Reshaping a nanobody against a remorin domain

The target is a remorin C-terminal domain-containing protein from Paniceae grasses: MMERFLEIRTKQAEDEAKQLARENEAREKESRKKEARDKEAAKGDEFSIKRCISVINTMEVTKQEKTKAYAIFTKSKENRETFICASEQDQESALIWIRNEMA

The starting binder is a nanobody: QVQLVETGGGLVQTGGSLRLSCKASGRTGRILVSGWFRQAPGKERDFVAKIITGIGTTTYADSVKGRFTISRDNASNMVYLLMNNLKPEDTAVYYCAADFYYYPDSTETSDYDYWGQGTQVTVSS

A model of the two together, with the target as the first chain:
Amino acid sequence: MMERFLEIRTKQAEDEAKQLARENEAREKESRKKEARDKEAAKGDEFSIKRCISVINTMEVTKQEKTKAYAIFTKSKENRETFICASEQDQESALIWIRNEMA
Amino acid sequence: QVQLVETGGGLVQTGGSLRLSCKASGRTGRILVSGWFRQAPGKERDFVAKIITGIGTTTYADSVKGRFTISRDNASNMVYLLMNNLKPEDTAVYYCAADFYYYPDSTETSDYDYWGQGTQVTVSS
Repeated sequence: MMERFLEIRTKQAEDEAKQLARENEAREKESRKKEARDKEAAKGDEFSIKRCISVINTMEVTKQEKTKAYAIFTKSKENRETFICASEQDQESALIWIRNEMA
Repeated sequence: QVQLVETGGGLVQTGGSLRLSCKASGRTGRILVSGWFRQAPGKERDFVAKIITGIGTTTYADSVKGRFTISRDNASNMVYLLMNNLKPEDTAVYYCAADFYYYPDSTETSDYDYWGQGTQVTVSS
């Protein structure tokens, strides 16, 4: 009686551990799928806010400057186009331009 | 949109040094991350090093830290991998890679859209 109860509880614990491992593996896989979908979606919109954020995150800017830049990117597509086209030619020029827009 | 060409591979003795070069052409101004991967016979293509355009942050695989240095010359659109203290286990085909988007974990092959043809590095004992 007691030994059989312990065997059942041991199997239940093993089953729960296996389920938790599968759930964690599934979460990790879904996270990687989401990253892949976001990257693919962003490729289709080269002047998106997401593209602008990806570009400015490679630049030497403060968090306060990033926040101001986000406002500039959301204000108009023309701002996003200017920033992206300038950064493609010369990142330093794009950085100077956007800092001037912050003023 | 971007073409990558590696040069600088060859045969080198254990403990030796080699410098790989990667020339980018085409729409190179869109590149935000460049990297090096390698594939030993019978194995998957593995991450070696990456460098971020602009701020220049570098990341290395643990197996090459302290021995390999990745660098970038924006004016020439060149990316380099300086390999010092080479070991037989460094023998592989080395691939240059690049991408238009930056993600913090860009250490997987699926994170890079542009690839070179590969250059063979052979380290003899």

Numbering runs sequentially along each chain, with no antibody scheme. The site centres on the target's helical R51, S54, V55 and T58, flanked by acidic E46 and E88. Initially, the binder's R27 forms salt bridges to both acids, its L32, I52 and I55 gather around T58, and its CDR3 loop reaches toward the target's K39. All structures and effects here are computed predictions, not measurements. Each design is compared with the reference, the best so far.

Tighter or looser binding after L to D at position 32, T to S at position 53 and S to V at position 110? Looser, by prediction, with no reliable pose. The binder's L32 in CDR1 rests on the target's S54, V55 and T58, while the other two residues only graze the target. Burying a charge there is plausibly the cost.

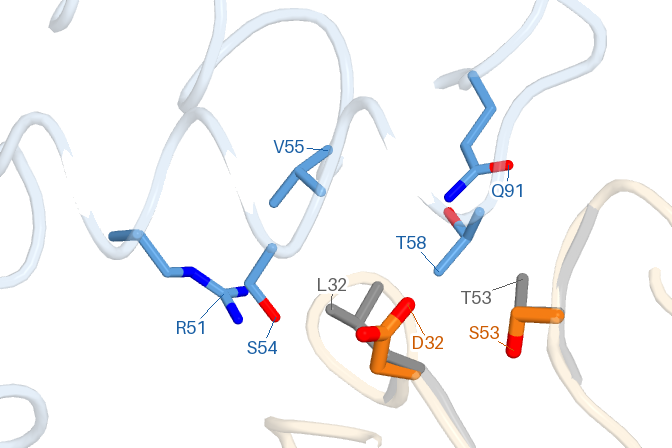
Replacements at 32 and 53, overlaid on the reference pose near target S54, V55 and T58, with old side chains gray, new ones orange and target residues blue. Only one of the repeated predictions is pictured each time, with dashes for its possible hydrogen bonds; the description keeps to bonds found in a majority of the models.

Should I expect Y to W at position 103 to leave binding intact, or change it? Leave it about intact, the prediction says. Either CDR3 ring lies against the target's K39, though tryptophan loses the hydrogen bond to its backbone. The reference stays.

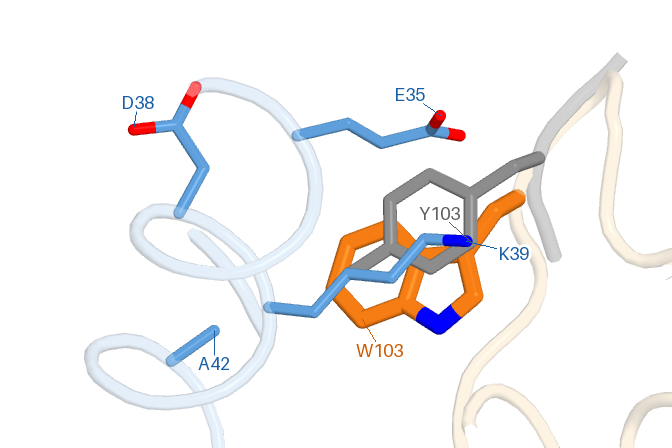
Y to W at 103, with target D38, K39 and A42.

What consequence do G to E at position 29, G to R at position 54 and Y to T at position 102 have? Predicted binding becomes stronger, and this becomes the reference. Where glycine offered little, the binder's R54 in CDR2 hydrogen-bonds to the target's T58 and S87 backbone and lies along M59 and Q91. The binder's T102 trades tyrosine's packing on T58 for a closer hold on S54, and its E29 meets the target's E88 despite their like charges. The pose shifts, bringing the binder's Y101 and Y103 to the target's K50 and breaking R27's salt bridges. No single replacement can claim the gain.

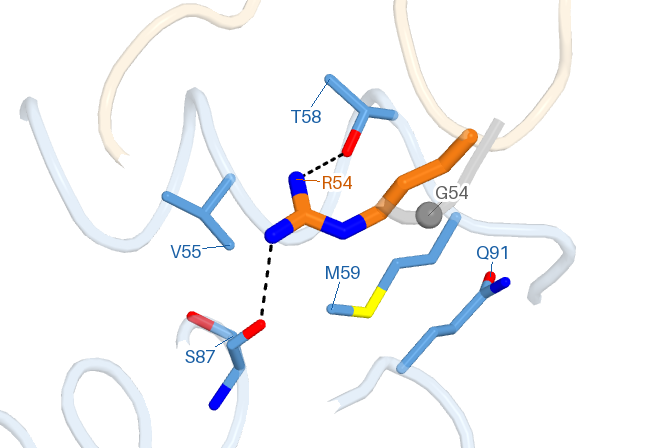
G to R at 54, with target T58, M59, S87 and Q91.

Is binding tighter or looser after R to N at position 27? Much looser in the model, which finds no convincing pose. The binder's R27 only brushes the target's E46 here, so contacts explain little. Its positive charge may matter near the target's acids.

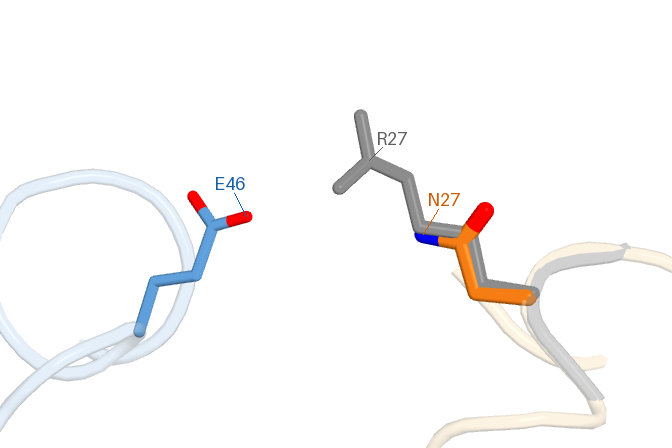
R to N at 27, overlaid near target E46.

Should I expect a change from R to P at position 54, I to L at position 55 and Y to N at position 101? Yes, a large predicted loss, with placement uncertain. Proline cannot supply arginine's hydrogen bonds and may distort CDR2, where I55 bonds backbone to backbone with the target's T58. Asparagine lacks the ring covering the target's K50, R51 and S54.

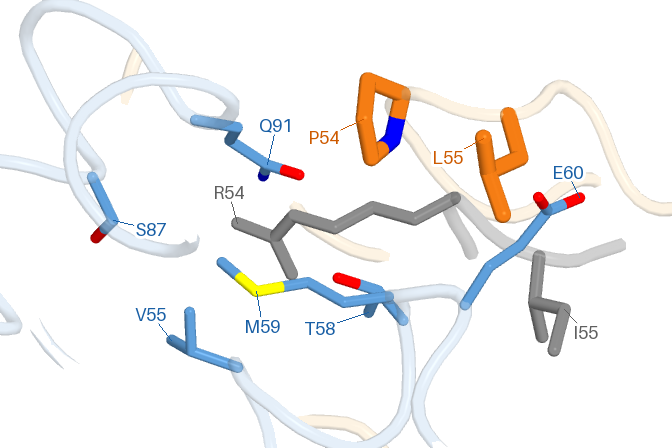
Replacements at 54 and 55, with target T58, M59, E60 and Q91.

What follows from E to A at position 29, T to I at position 53 and Y to S at position 114? Predicted binding becomes far weaker, without a trustworthy pose. The binder's E29 touches the target's E88, its T53 skims T58, and its Y114 hydrogen-bonds to D38. Shortening the two contacting side chains may contribute.

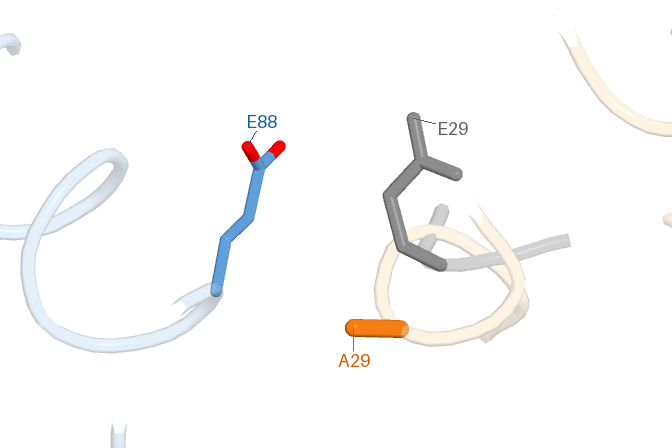
E to A at 29, with target E88.

Tighter or looser after I to L at position 55, D to A at position 99 and F to L at position 100? Tighter, as modelled, giving a new reference. The binder's L55 gives up isoleucine's backbone bond to the target's T58 but spreads across T58, M59 and E60. Position 99 makes no lasting contact, and L100 keeps the backbone bond to the target's R51. The binder's R27 also regains its salt bridges, so broader packing and charge pairing may both help.

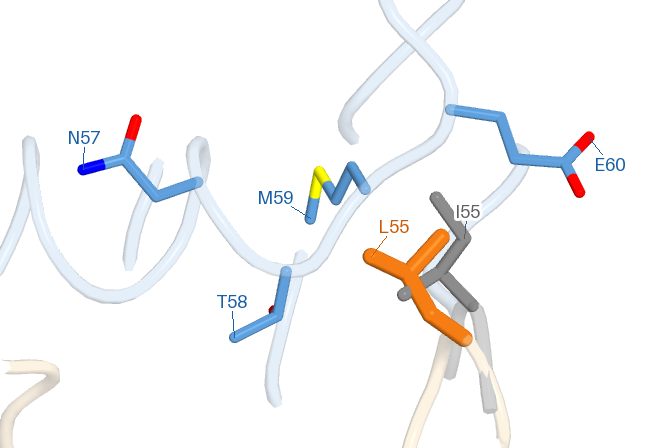
I to L at 55, with target T58, M59 and E60.

Does T to D at position 102 leave binding intact? No, it is predicted to be much worse, and no dependable pose emerges. The binder's T102 nestles against the target's S54 and hydrogen-bonds to it. A carboxylate is probably costly to shield from water against this neutral patch.

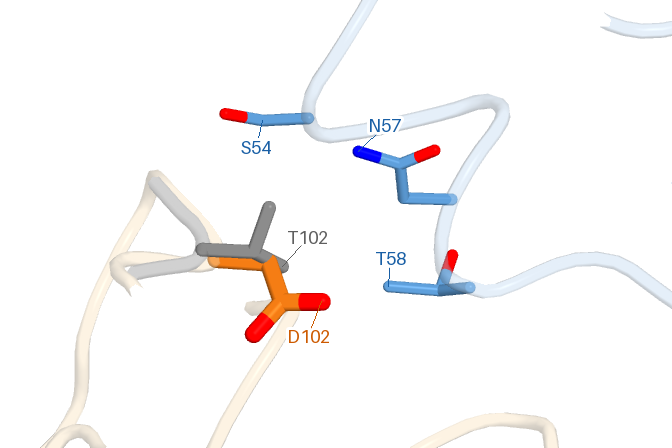
T to D at 102, overlaid near target S54, N57 and T58.

What consequence do R to Y at position 30, I to S at position 52 and S to R at position 110 have? Computed binding weakens sharply, leaving the pose unresolved. The binder's R30 bonds through its backbone to the target's R51, I52 leans on T58, and S110 has no regular partner. Losing isoleucine's nonpolar contact is one possible cause.

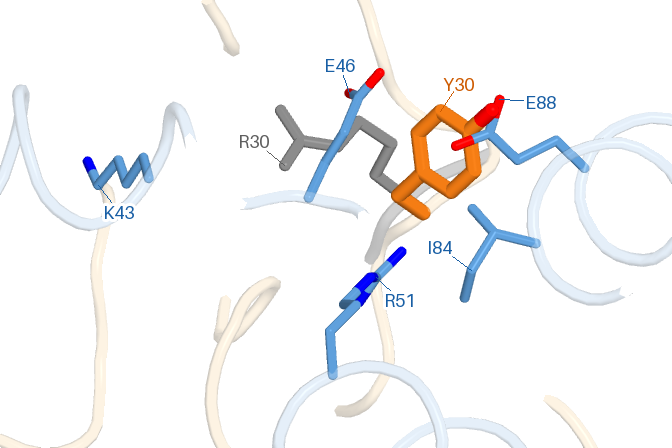
R to Y at 30, overlaid near target E46, R51 and E88.

Tighter or looser after R to I at position 54, Y to T at position 101 and Y to D at position 114? Far looser, by prediction, with no credible pose. Isoleucine's side chain cannot hydrogen-bond to the target's T58 or Q91 as arginine does, and threonine is probably too short to span K50, R51 and S54. The binder's Y114 has no stable contact to lose.

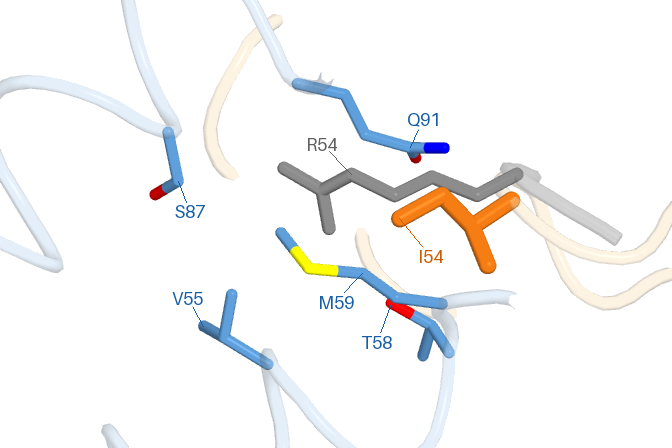
R to I at 54, overlaid near target T58, M59 and Q91.

Should I expect L to F at position 55 to change binding? Yes, greatly for the worse in the model. The ring touches the target's T58, M59 and E60 just as leucine does, but the binder's R54 loses M59 and the S87 backbone. The extra bulk may displace its neighbour.

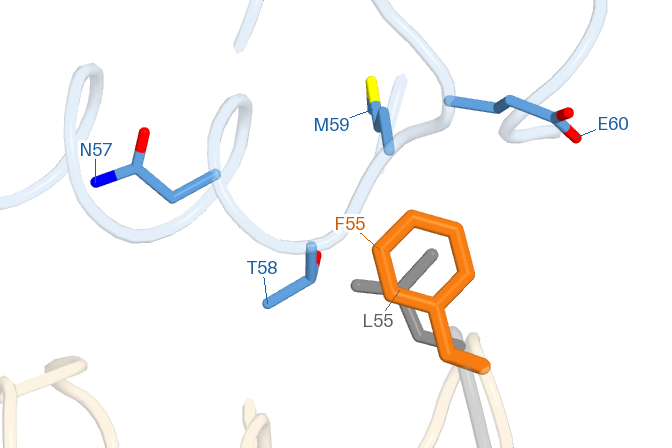
L to F at 55, with target T58, M59 and E60.

What do E to G at position 29, Y to W at position 101 and T to Y at position 102 do? Predicted binding becomes weaker. Glycine hardly reaches the target's E88, tryptophan adds contact with A42, and tyrosine moves its packing from S54 to N57 and T58. The binder's Y103 loses the target's K50, suggesting that the larger rings unsettle CDR3.

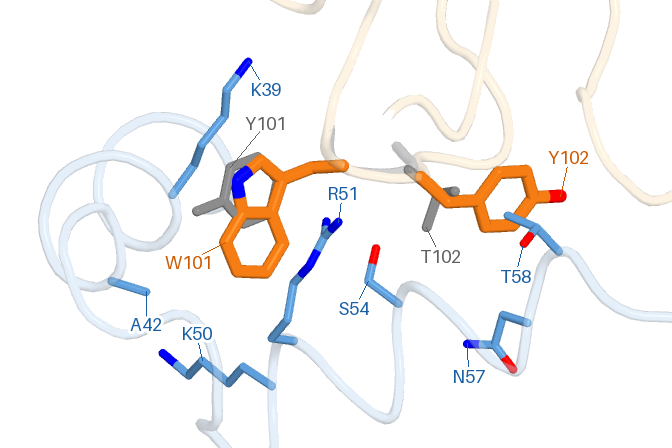
Replacements at 101 and 102, with target K50, R51, S54 and N57, the old binder overlaid on the new pose.

Tighter or looser after V to I at position 33? Tighter, the model says, and this becomes the reference. Neither CDR1 side chain holds the target, yet the binder's T102 gains packing and a hydrogen bond with the target's N57. The added methylene may help position the loops from within.

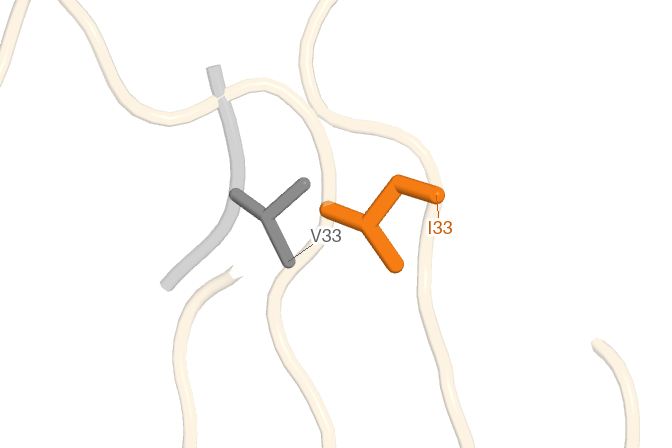
V to I at 33, with no target residue close enough to draw.

Should I expect R to N at position 54 to change binding? No, predicted binding stays about level, and the reference stands. Asparagine still bonds to the target's T58 and touches Q91, while giving up M59, S87 and the bond to Q91. Arginine's length and charge appear dispensable.

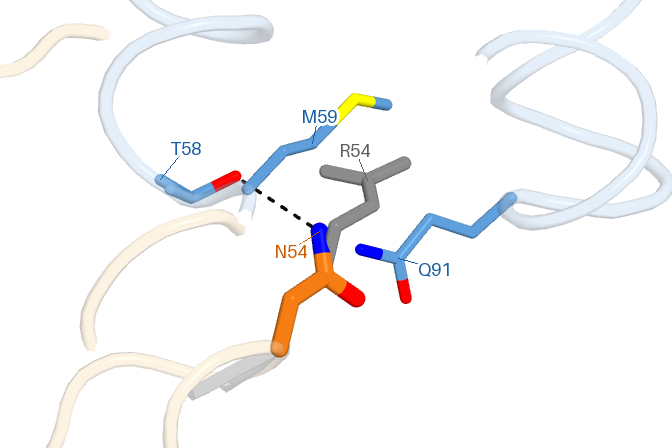
R to N at 54, with target T58, M59 and Q91, the old binder overlaid on the new pose.

What results from R to K at position 30, I to G at position 52 and Y to I at position 103? Modelled binding becomes much weaker, and the pose is uncertain. Lysine keeps the charge beside the target's R51, but glycine has nothing to lay on T58, and isoleucine cannot copy tyrosine's hydrogen bond to K50. Either loss could matter.

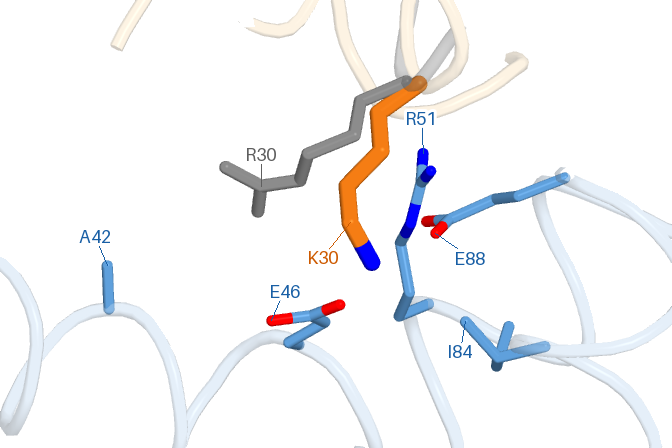
R to K at 30, overlaid near target E46, R51 and E88.

Tighter or looser after T to V at position 53, R to N at position 54 and S to N at position 106? Tighter, by prediction, and all three carry into the reference. The binder's N54 keeps only packing on the target's Q91, and positions 53 and 106 stay out of regular contact. Since N54 alone is neutral, the others probably contribute, though the contacts do not show how.

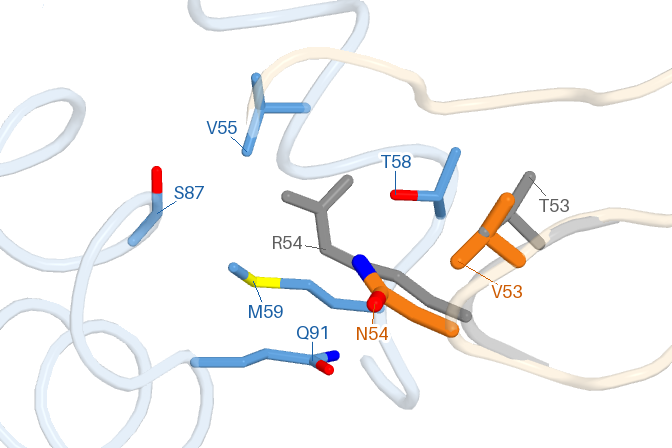
Replacements at 53 and 54, with target T58, M59 and Q91.

Should I expect a change from E to G at position 29, L to F at position 100 and T to Y at position 102? Yes, a predicted change for the worse. These reversions loosen contact with the target's E88, keep the backbone bond to R51, and exchange threonine's hydrogen bond to N57 for packing on T58. The binder's Y101 also leaves S54, perhaps crowded by the new ring.

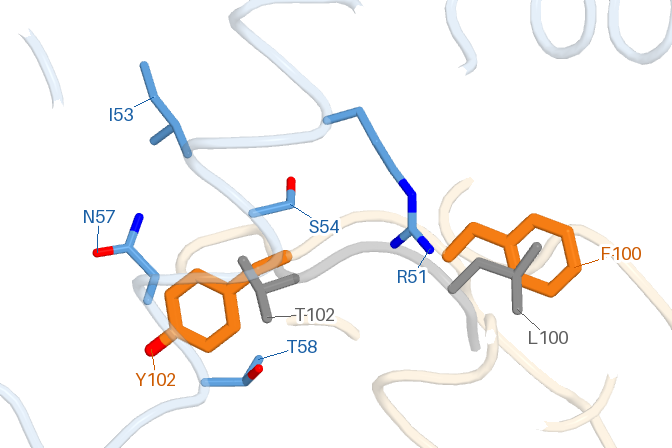
Replacements at 100 and 102, with target R51, S54, N57 and T58.

What consequence do R to K at position 30, L to F at position 55 and Y to M at position 101 have? Predicted binding becomes far weaker. Lysine takes over the salt bridge to the target's E46 from the binder's R27, and methionine keeps tyrosine's packing partners. Phenylalanine slips off the target's T58, and the binder's Y103 loses its bond to K50. F55 is a likely contributor, being harmful alone.

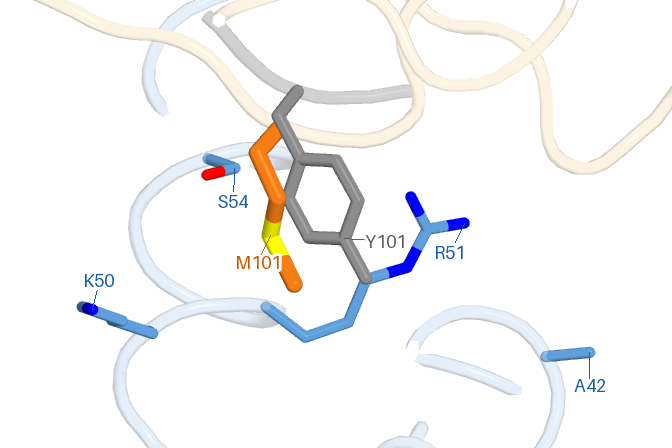
Y to M at 101, with target K50, R51 and S54.

Tighter or looser after R to Q at position 30, L to Y at position 32 and Y to F at position 101? Much looser, as computed, with no firm pose. Glutamine removes a charge beside the target's R51, and phenylalanine keeps the ring that covers K50. Tyrosine may be too large for leucine's place on S54, V55 and T58, though the effects cannot be separated.

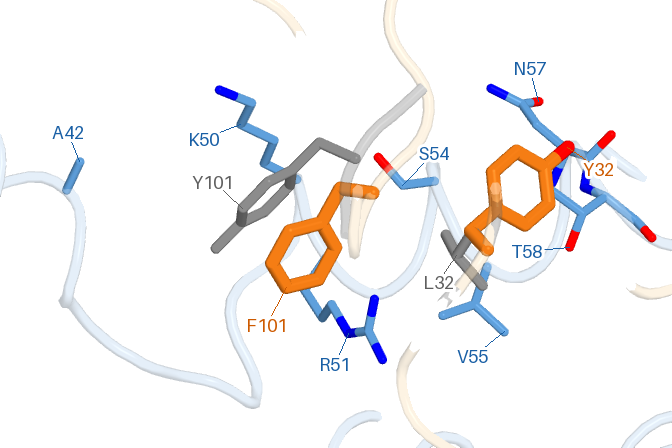
Replacements at 32 and 101, overlaid near target K50, S54, V55 and T58.

The best design carries E29, I33, V53, N54, L55, A99, L100, T102 and N106. It has a confidently modelled interface and is predicted to bind far better than the start: QVQLVETGGGLVQTGGSLRLSCKASGRTERILISGWFRQAPGKERDFVAKIIVNLGTTTYADSVKGRFTISRDNASNMVYLLMNNLKPEDTAVYYCAAALYTYPDNTETSDYDYWGQGTQVTVSS

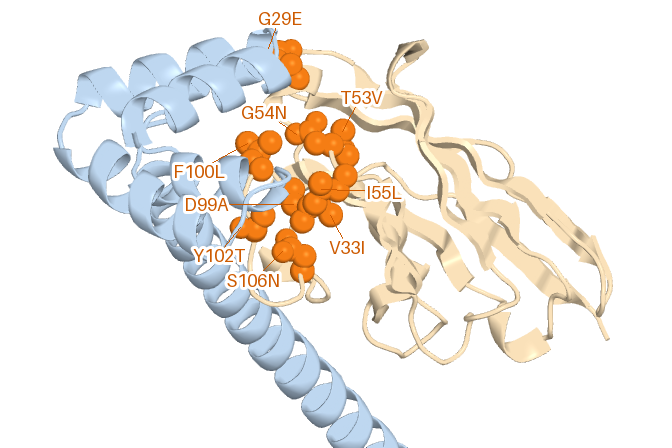
The final complex, target pale blue and binder pale orange, with changed side chains as orange spheres.

So what does this target want? The predictions favor medium aliphatic side chains at binder positions 32, 52 and 55 around the target's T58, and arginine at 27 for its E46 and E88. In CDR3 they favor small, neutral threonine at 102 against the target's S54 and N57, with tyrosines at 101 and 103 by K50. Binder positions 30 and 100 hold the target's R51 through their backbones. Position 54 accepts arginine or asparagine, and isoleucine at 33 helps without touching the target.

The clearest things to avoid are asparagine at 27, phenylalanine at 55 and aspartate at 102, each predicted to be very costly alone. Every design altering 30, 32, 52 or 101 also scores worse in prediction, but those replacements always come in groups, so their individual roles are less certain.